Side-chain swaps in a nanobody designed against a FeoA domain protein

The target was a FeoA domain protein from the Terrabacteria group: MPLVVVPMGKGVQISKLRVDDKTKRHLANLGILPGEIITLISESSGDLIIKVRGSKLAINKDLAIKIFVN

The starting binder was a 125-residue nanobody (VHH): EVQLVESGGGVVQPGRSLRLSCAASGFTLSDNIMHWVRQAPGKGLEWIGNISVSGSTHYNPSLKSLVTISRDDSTNTLYLQMNSLRAEDTAIYYCARDAHPDIYVVGDIDNLDSWGKGTLVTVSS

Predicted complex (target, then binder):
Amino acid sequence: MPLVVVPMGKGVQISKLRVDDKTKRHLANLGILPGEIITLISESSGDLIIKVRGSKLAINKDLAIKIFVN
Amino acid sequence: EVQLVESGGGVVQPGRSLRLSCAASGFTLSDNIMHWVRQAPGKGLEWIGNISVSGSTHYNPSLKSLVTISRDDSTNTLYLQMNSLRAEDTAIYYCARDAHPDIYVVGDIDNLDSWGKGTLVTVSS
Repeated sequence: MPLVVVPMGKGVQISKLRVDDKTKRHLANLGILPGEIITLISESSGDLIIKVRGSKLAINKDLAIKIFVN
Repeated sequence: EVQLVESGGGVVQPGRSLRLSCAASGFTLSDNIMHWVRQAPGKGLEWIGNISVSGSTHYNPSLKSLVTISRDDSTNTLYLQMNSLRAEDTAIYYCARDAHPDIYVVGDIDNLDSWGKGTLVTVSS
């Protein structure tokens, strides 16, 4: 299911990324890759705040809709 | 070709407000994540906050009540409104563009690819 519909505060496992190879590499460097656990922390006006490996990341919705979780 | 020019700095009394501007050329502000960062004399860089492509703003928690970031897409200009200024707000203030418009580490300034030369704000009593 898309990350954008996941309840806040729940750790979820990334299943796939529907992005190009350059974006995949960038996301992997930030810890966003299949099998990794991420947590949706908050949502504001077009952006999501997520937590992965102890770091907070801000991700815009255009990218977030391309991230799928189990 | 990418250029960022900050303005609006100067000497201001404690308790007063000041609005800084950052004029951008060579790219469209609203297609990018834009940050404000400051450096007090003898200190390291301190992230103030940003405005995302969508217009969402995020702030350093220690500064959240004192600052507001906005932009004017018609003039391609970024703003930093600062209120209730204190002596510790004396710093050079920079605007900067994030290298990645869609995802970034909150508060991390290591991926800012274009910086202005800064504008000095001195809060003096």

Residues are numbered sequentially along each chain, not by an antibody scheme. Nothing was tested at the bench, so every structure and change in binding was computed.

The site had a hydrophobic patch (target L27, L30, L57, I59 and L63), a strand running from K56 to N60, and a polar turn from S44 to D47. The binder's CDR3 paired with that strand through backbone hydrogen bonds from D102, Y104 and V106, and set I103 into the patch. Its CDR2 faced the turn with S52, S54 and S56. Each variant was made from, and compared with, the best design so far, called the current lead.

1. With Y104->D, the prediction was that the binder may well bind less avidly. The tyrosine had rested against target A58 and shared a backbone hydrogen bond with it, whereas the aspartate variant could not be placed reliably. A short, charged side chain was probably a poor substitute for a ring beside alanine's methyl group.

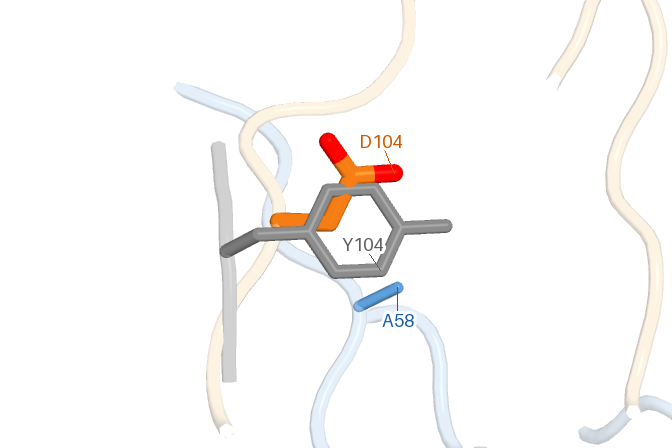
Binder Y104->D beside target A58, with the old side chain in gray, the new one in orange and the target in blue. Dashes in these pictures mark polar contacts in a single prediction; the discussion ignores those that don't recur across predictions.

2. Against the current lead, S54->N was predicted to leave the nanobody a poorer binder. The serine had hydrogen-bonded to the backbone of target S45 and nestled against G46. No dependable complex emerged for asparagine, which is also polar but may have been too large so close to the turn.

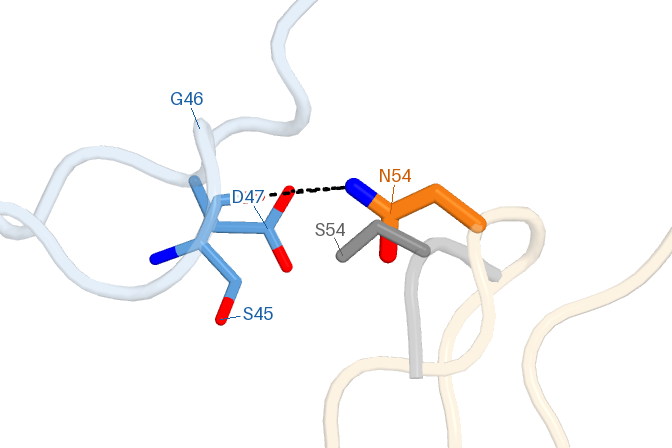
Binder S54->N with target S45, G46 and D47.

3. With D102->T, computed binding came out weaker than for the current lead. The aspartate had paired its backbone with target N60 and leaned on L63, while the variant's placement was uncertain. Threonine has the same backbone groups, so the lost charge or the added branching may have been responsible.

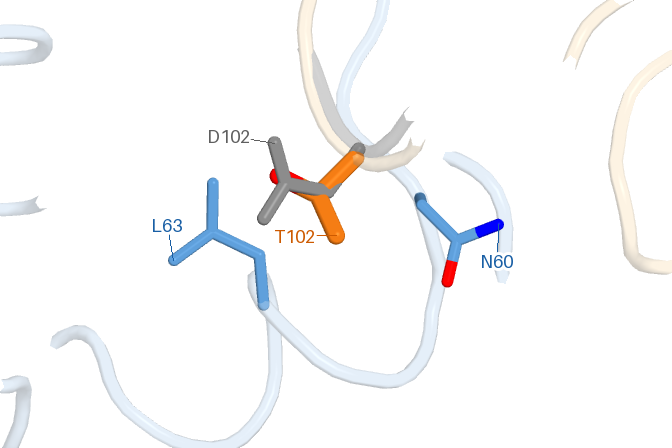
Binder D102->T with target N60 and L63.

4. Predicted affinity after Y104->R stood below that of the current lead. The modelling left it unclear whether the tyrosine's contacts with target A58 survived. Both charges had now fared badly here, suggesting that a charged group of either sign was no replacement for the ring.

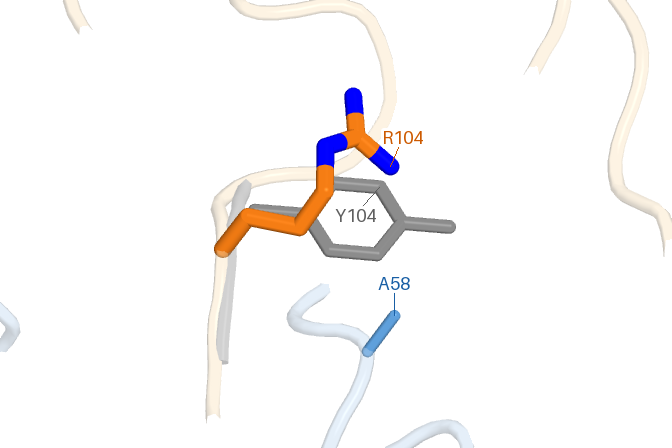
Binder Y104->R beside target A58.

5. The D102->Y variant was modelled as engaging the target less strongly than the current lead did. It gave no trustworthy arrangement to compare with the aspartate's contacts at target N60 and L63. Since a small and a large neutral residue had both lost ground, aspartate's charge or particular shape seemed to matter.

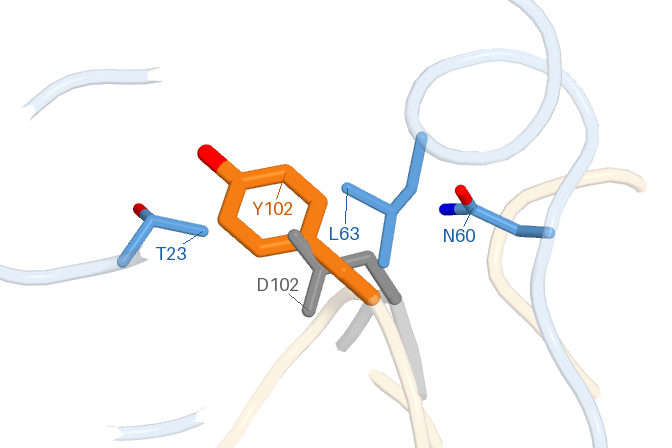
Binder D102->Y with target T23, N60 and L63.

6. With S56->D, the binder was expected to bind more avidly. The serine had hydrogen-bonded only to the backbone of target S45. The aspartate bonded to target S44 and S45 and to the backbone of G46 and D47, while binder S54 gained a hydrogen bond to target D47. The new side chain also lay against D47, bringing like charges close, but the richer network apparently outweighed that repulsion. This variant became the current lead.

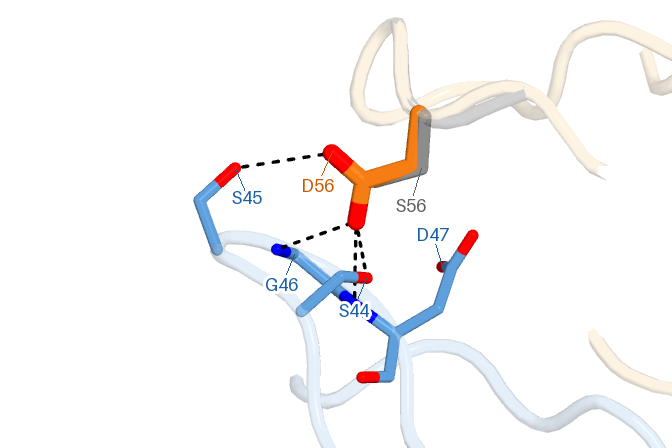
Binder S56->D with target S44, S45, G46 and D47.

7. Against the new lead, D56->F was predicted to make a poorer binder. Phenylalanine merely rested on target S44, with none of the aspartate's hydrogen bonds, and binder S54 lost its contact with target G46. The turn seemed to need a polar partner more than extra hydrophobic surface.

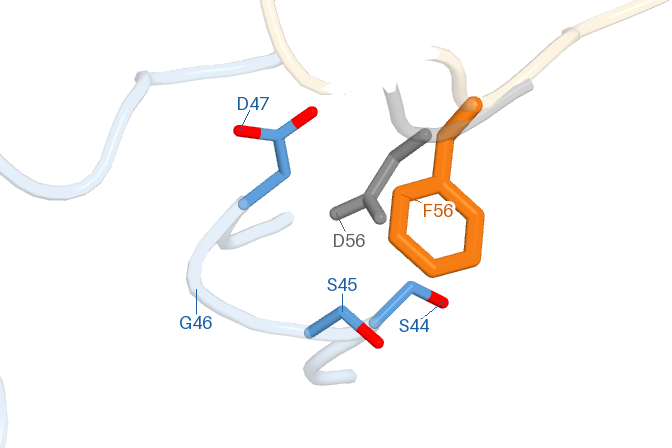
Binder D56->F with target residues S44 to D47.

8. With D56->K, modelled binding came out far weaker than for the current lead. A positive charge near target D47 might look attractive, yet the variant found no convincing fit. Lysine's side chain cannot accept hydrogen bonds from the turn as aspartate's had, and it was probably too long as well.

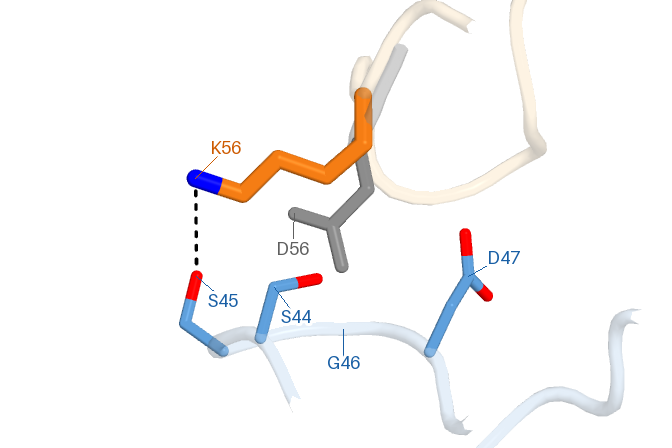
Binder D56->K with target residues S44 to D47.

9. Computed affinity after S54->I stood far below that of the current lead. In the lead, the serine touched target G46 and hydrogen-bonded to D47; with isoleucine, the binding geometry was unresolved. A branched hydrocarbon cannot make that bond and may also have crowded the turn.

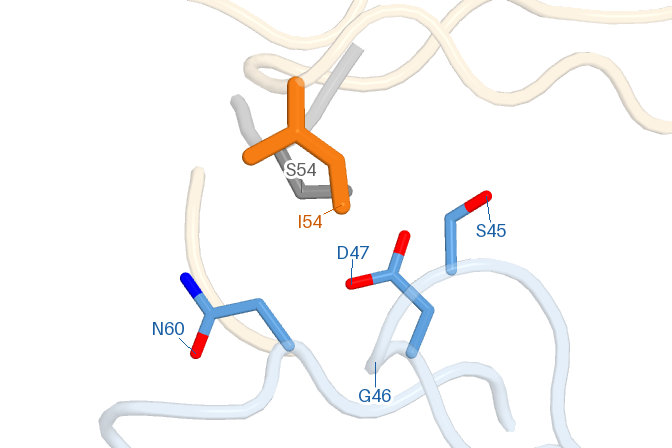
Binder S54->I with target S45, G46, D47 and N60.

10. The S54->Q variant was predicted to engage the target less strongly than the current lead did. Glutamine still lay against target G46 but lacked the hydrogen bond to D47. Together with asparagine and isoleucine, it suggested that the position needed serine's small size and closely held hydroxyl.

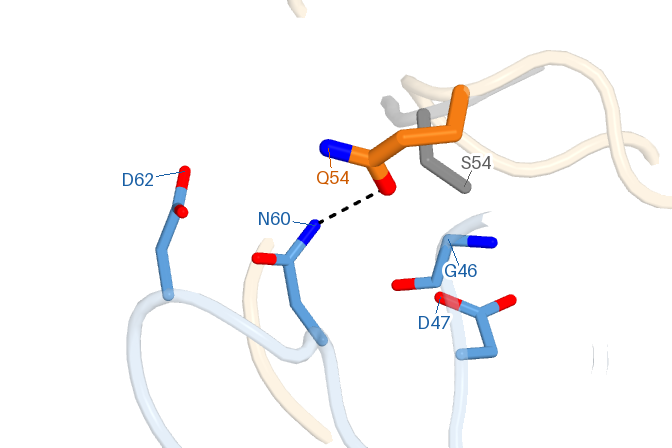
Binder S54->Q with target G46, D47, N60 and D62.

11. With H58->N, the binder was expected to bind much as before. The histidine had hydrogen-bonded to target D47 and pressed against I49. Asparagine only grazed I49, while binder V105 gained a contact with target L57. Either that gain offset the losses or the histidine had contributed little. The swap was not carried forward.

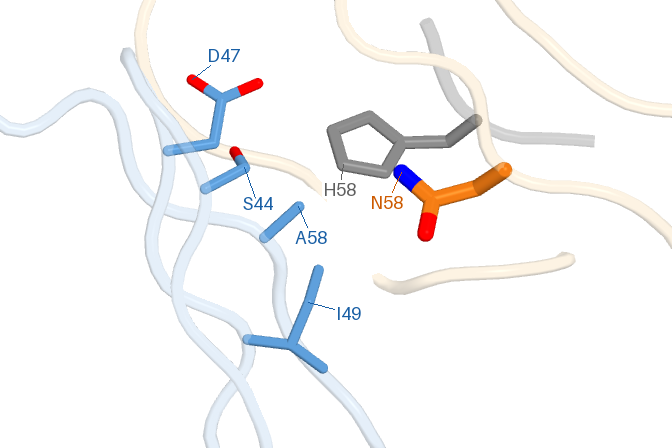
Binder H58->N with target S44, D47, I49 and A58.

12. Against the current lead, Y104->L was predicted to leave a far poorer binder. The tyrosine's defined seat on target A58 gave way to an uncertain complex. Leucine is uncharged and hydrophobic, so those properties alone appeared insufficient, pointing to the flat shape of the ring.

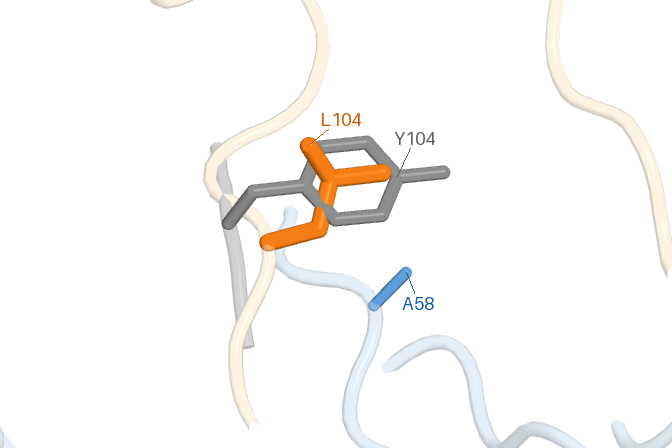
Binder Y104->L beside target A58.

13. With S52->L, computed binding came out far weaker than for the current lead. The serine had hydrogen-bonded to target D47, and the leucine variant could not be positioned with any certainty. The likely cost lay in replacing a carboxylate's polar partner with a bulky, greasy group.

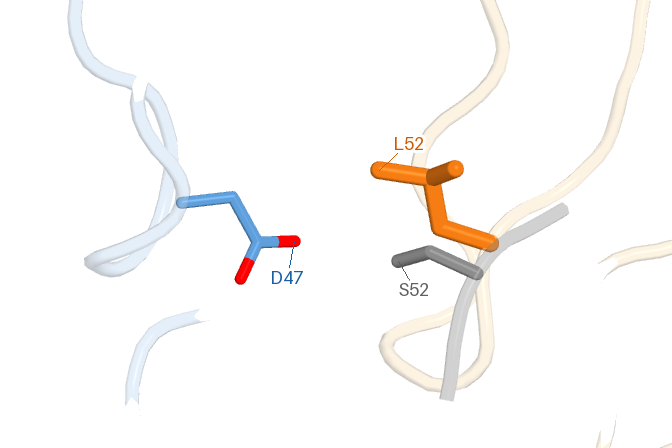
Binder S52->L beside target D47.

14. Predicted affinity after V106->I stood above that of the current lead. Isoleucine kept the valine's backbone hydrogen bond with target K56 and its packing against K56, L57 and A58, and it also reached I49. Binder V105 settled against target L57 too. The extra carbon plausibly filled spare hydrophobic space without disturbing the strand pairing. This swap joined S56->D in the current lead.

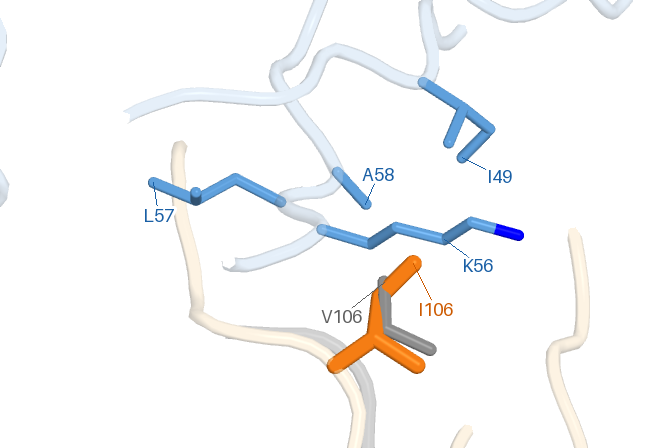
Binder V106->I with target I49, K56, L57 and A58.

15. The Y104->F variant was modelled as engaging the target far more strongly than the current lead did. Phenylalanine kept the same backbone bond and packing with target A58. Elsewhere, binder H58 lost contact with target I49, and binder I106 with target A58, so the contacts did not explain the gain. Possibly the ring was useful while the hydroxyl was costly to remove from water. The swap was added to the current lead.

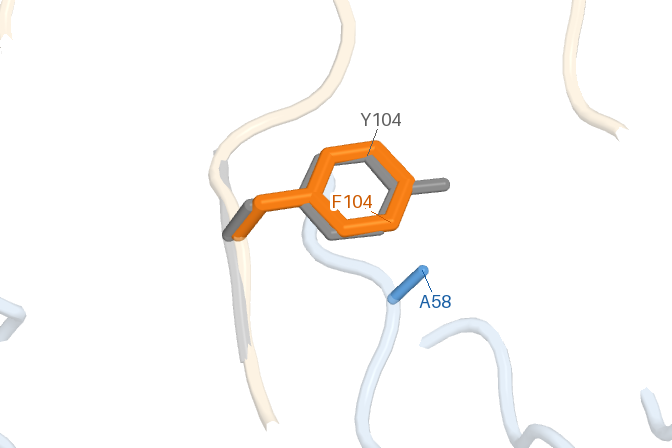
Binder Y104->F beside target A58.

16. With F104->I, the binder was expected to bind far less avidly. Where phenylalanine had sat against target A58, isoleucine yielded no credible bound structure. The result echoed leucine and strengthened the inference that this position needed an aromatic ring.

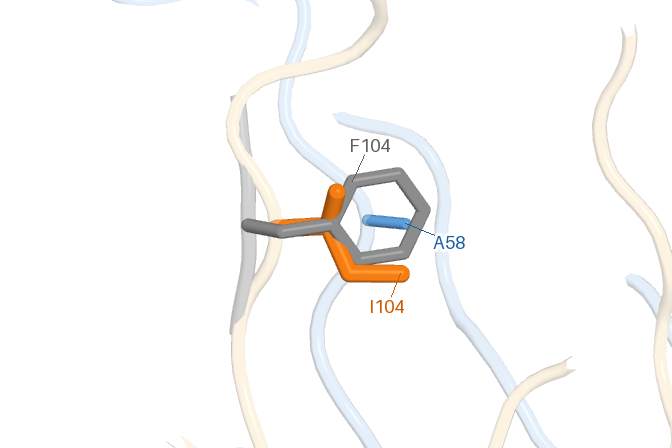
Binder F104->I beside target A58.

17. Against the current lead, I103->E was predicted to make a far poorer binder. The isoleucine had been tucked among target L27, L30, L57, I59 and L63, and the variant had no reliable placement of its own. Burying a carboxylate among those hydrocarbons would probably carry a heavy penalty.

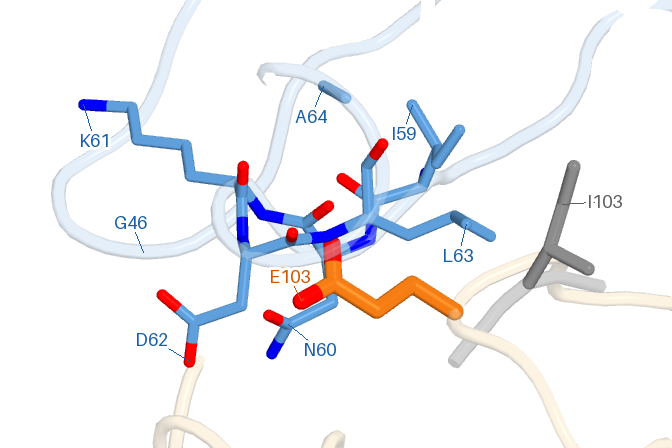
Binder I103->E, laid onto the earlier design's pose, with target G46 and residues I59 to A64.

The best design was variant 15, which carried S56->D, V106->I and Y104->F. It was predicted to bind far better than the starting nanobody, and its interface was modelled with confidence.

Its sequence was: EVQLVESGGGVVQPGRSLRLSCAASGFTLSDNIMHWVRQAPGKGLEWIGNISVSGDTHYNPSLKSLVTISRDDSTNTLYLQMNSLRAEDTAIYYCARDAHPDIFVIGDIDNLDSWGKGTLVTVSS

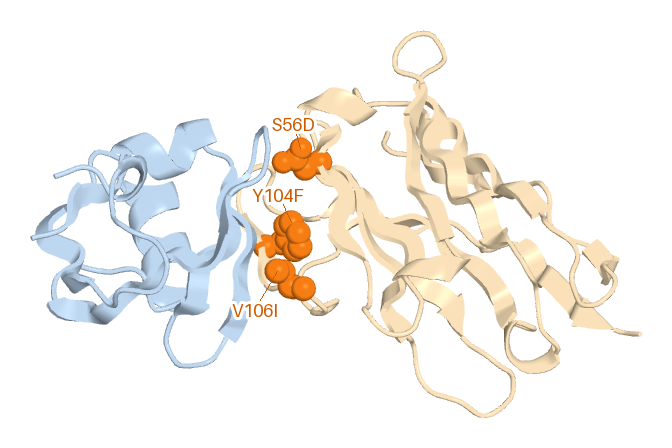
The whole final complex, with the target in pale blue, the binder in pale orange and the side chains that differ from the start as orange spheres.

The predictions favored a CDR3 that paired backbone to backbone with target K56, A58 and N60 while covering the neighbouring hydrophobic surface. In the binder, that meant isoleucine at 103 for the leucine-rich patch, phenylalanine at 104 over target A58, and isoleucine at 106 to reach target I49. Aspartate was preferred at binder position 102, although its contacts did not show why.

At the target's polar turn, they favored short hydrogen-bonding side chains in CDR2: serines at 52 and 54 to partner target D47, and aspartate at 56 to engage the turn's hydroxyls and backbone. Binder position 58 was more forgiving, accepting histidine or asparagine about equally.

The choices to avoid in the binder, by these predictions, were larger side chains at 52 and 54, phenylalanine or lysine at 56, threonine or tyrosine at 102, a negative charge at 103, and any charged or aliphatic replacement for the ring at 104.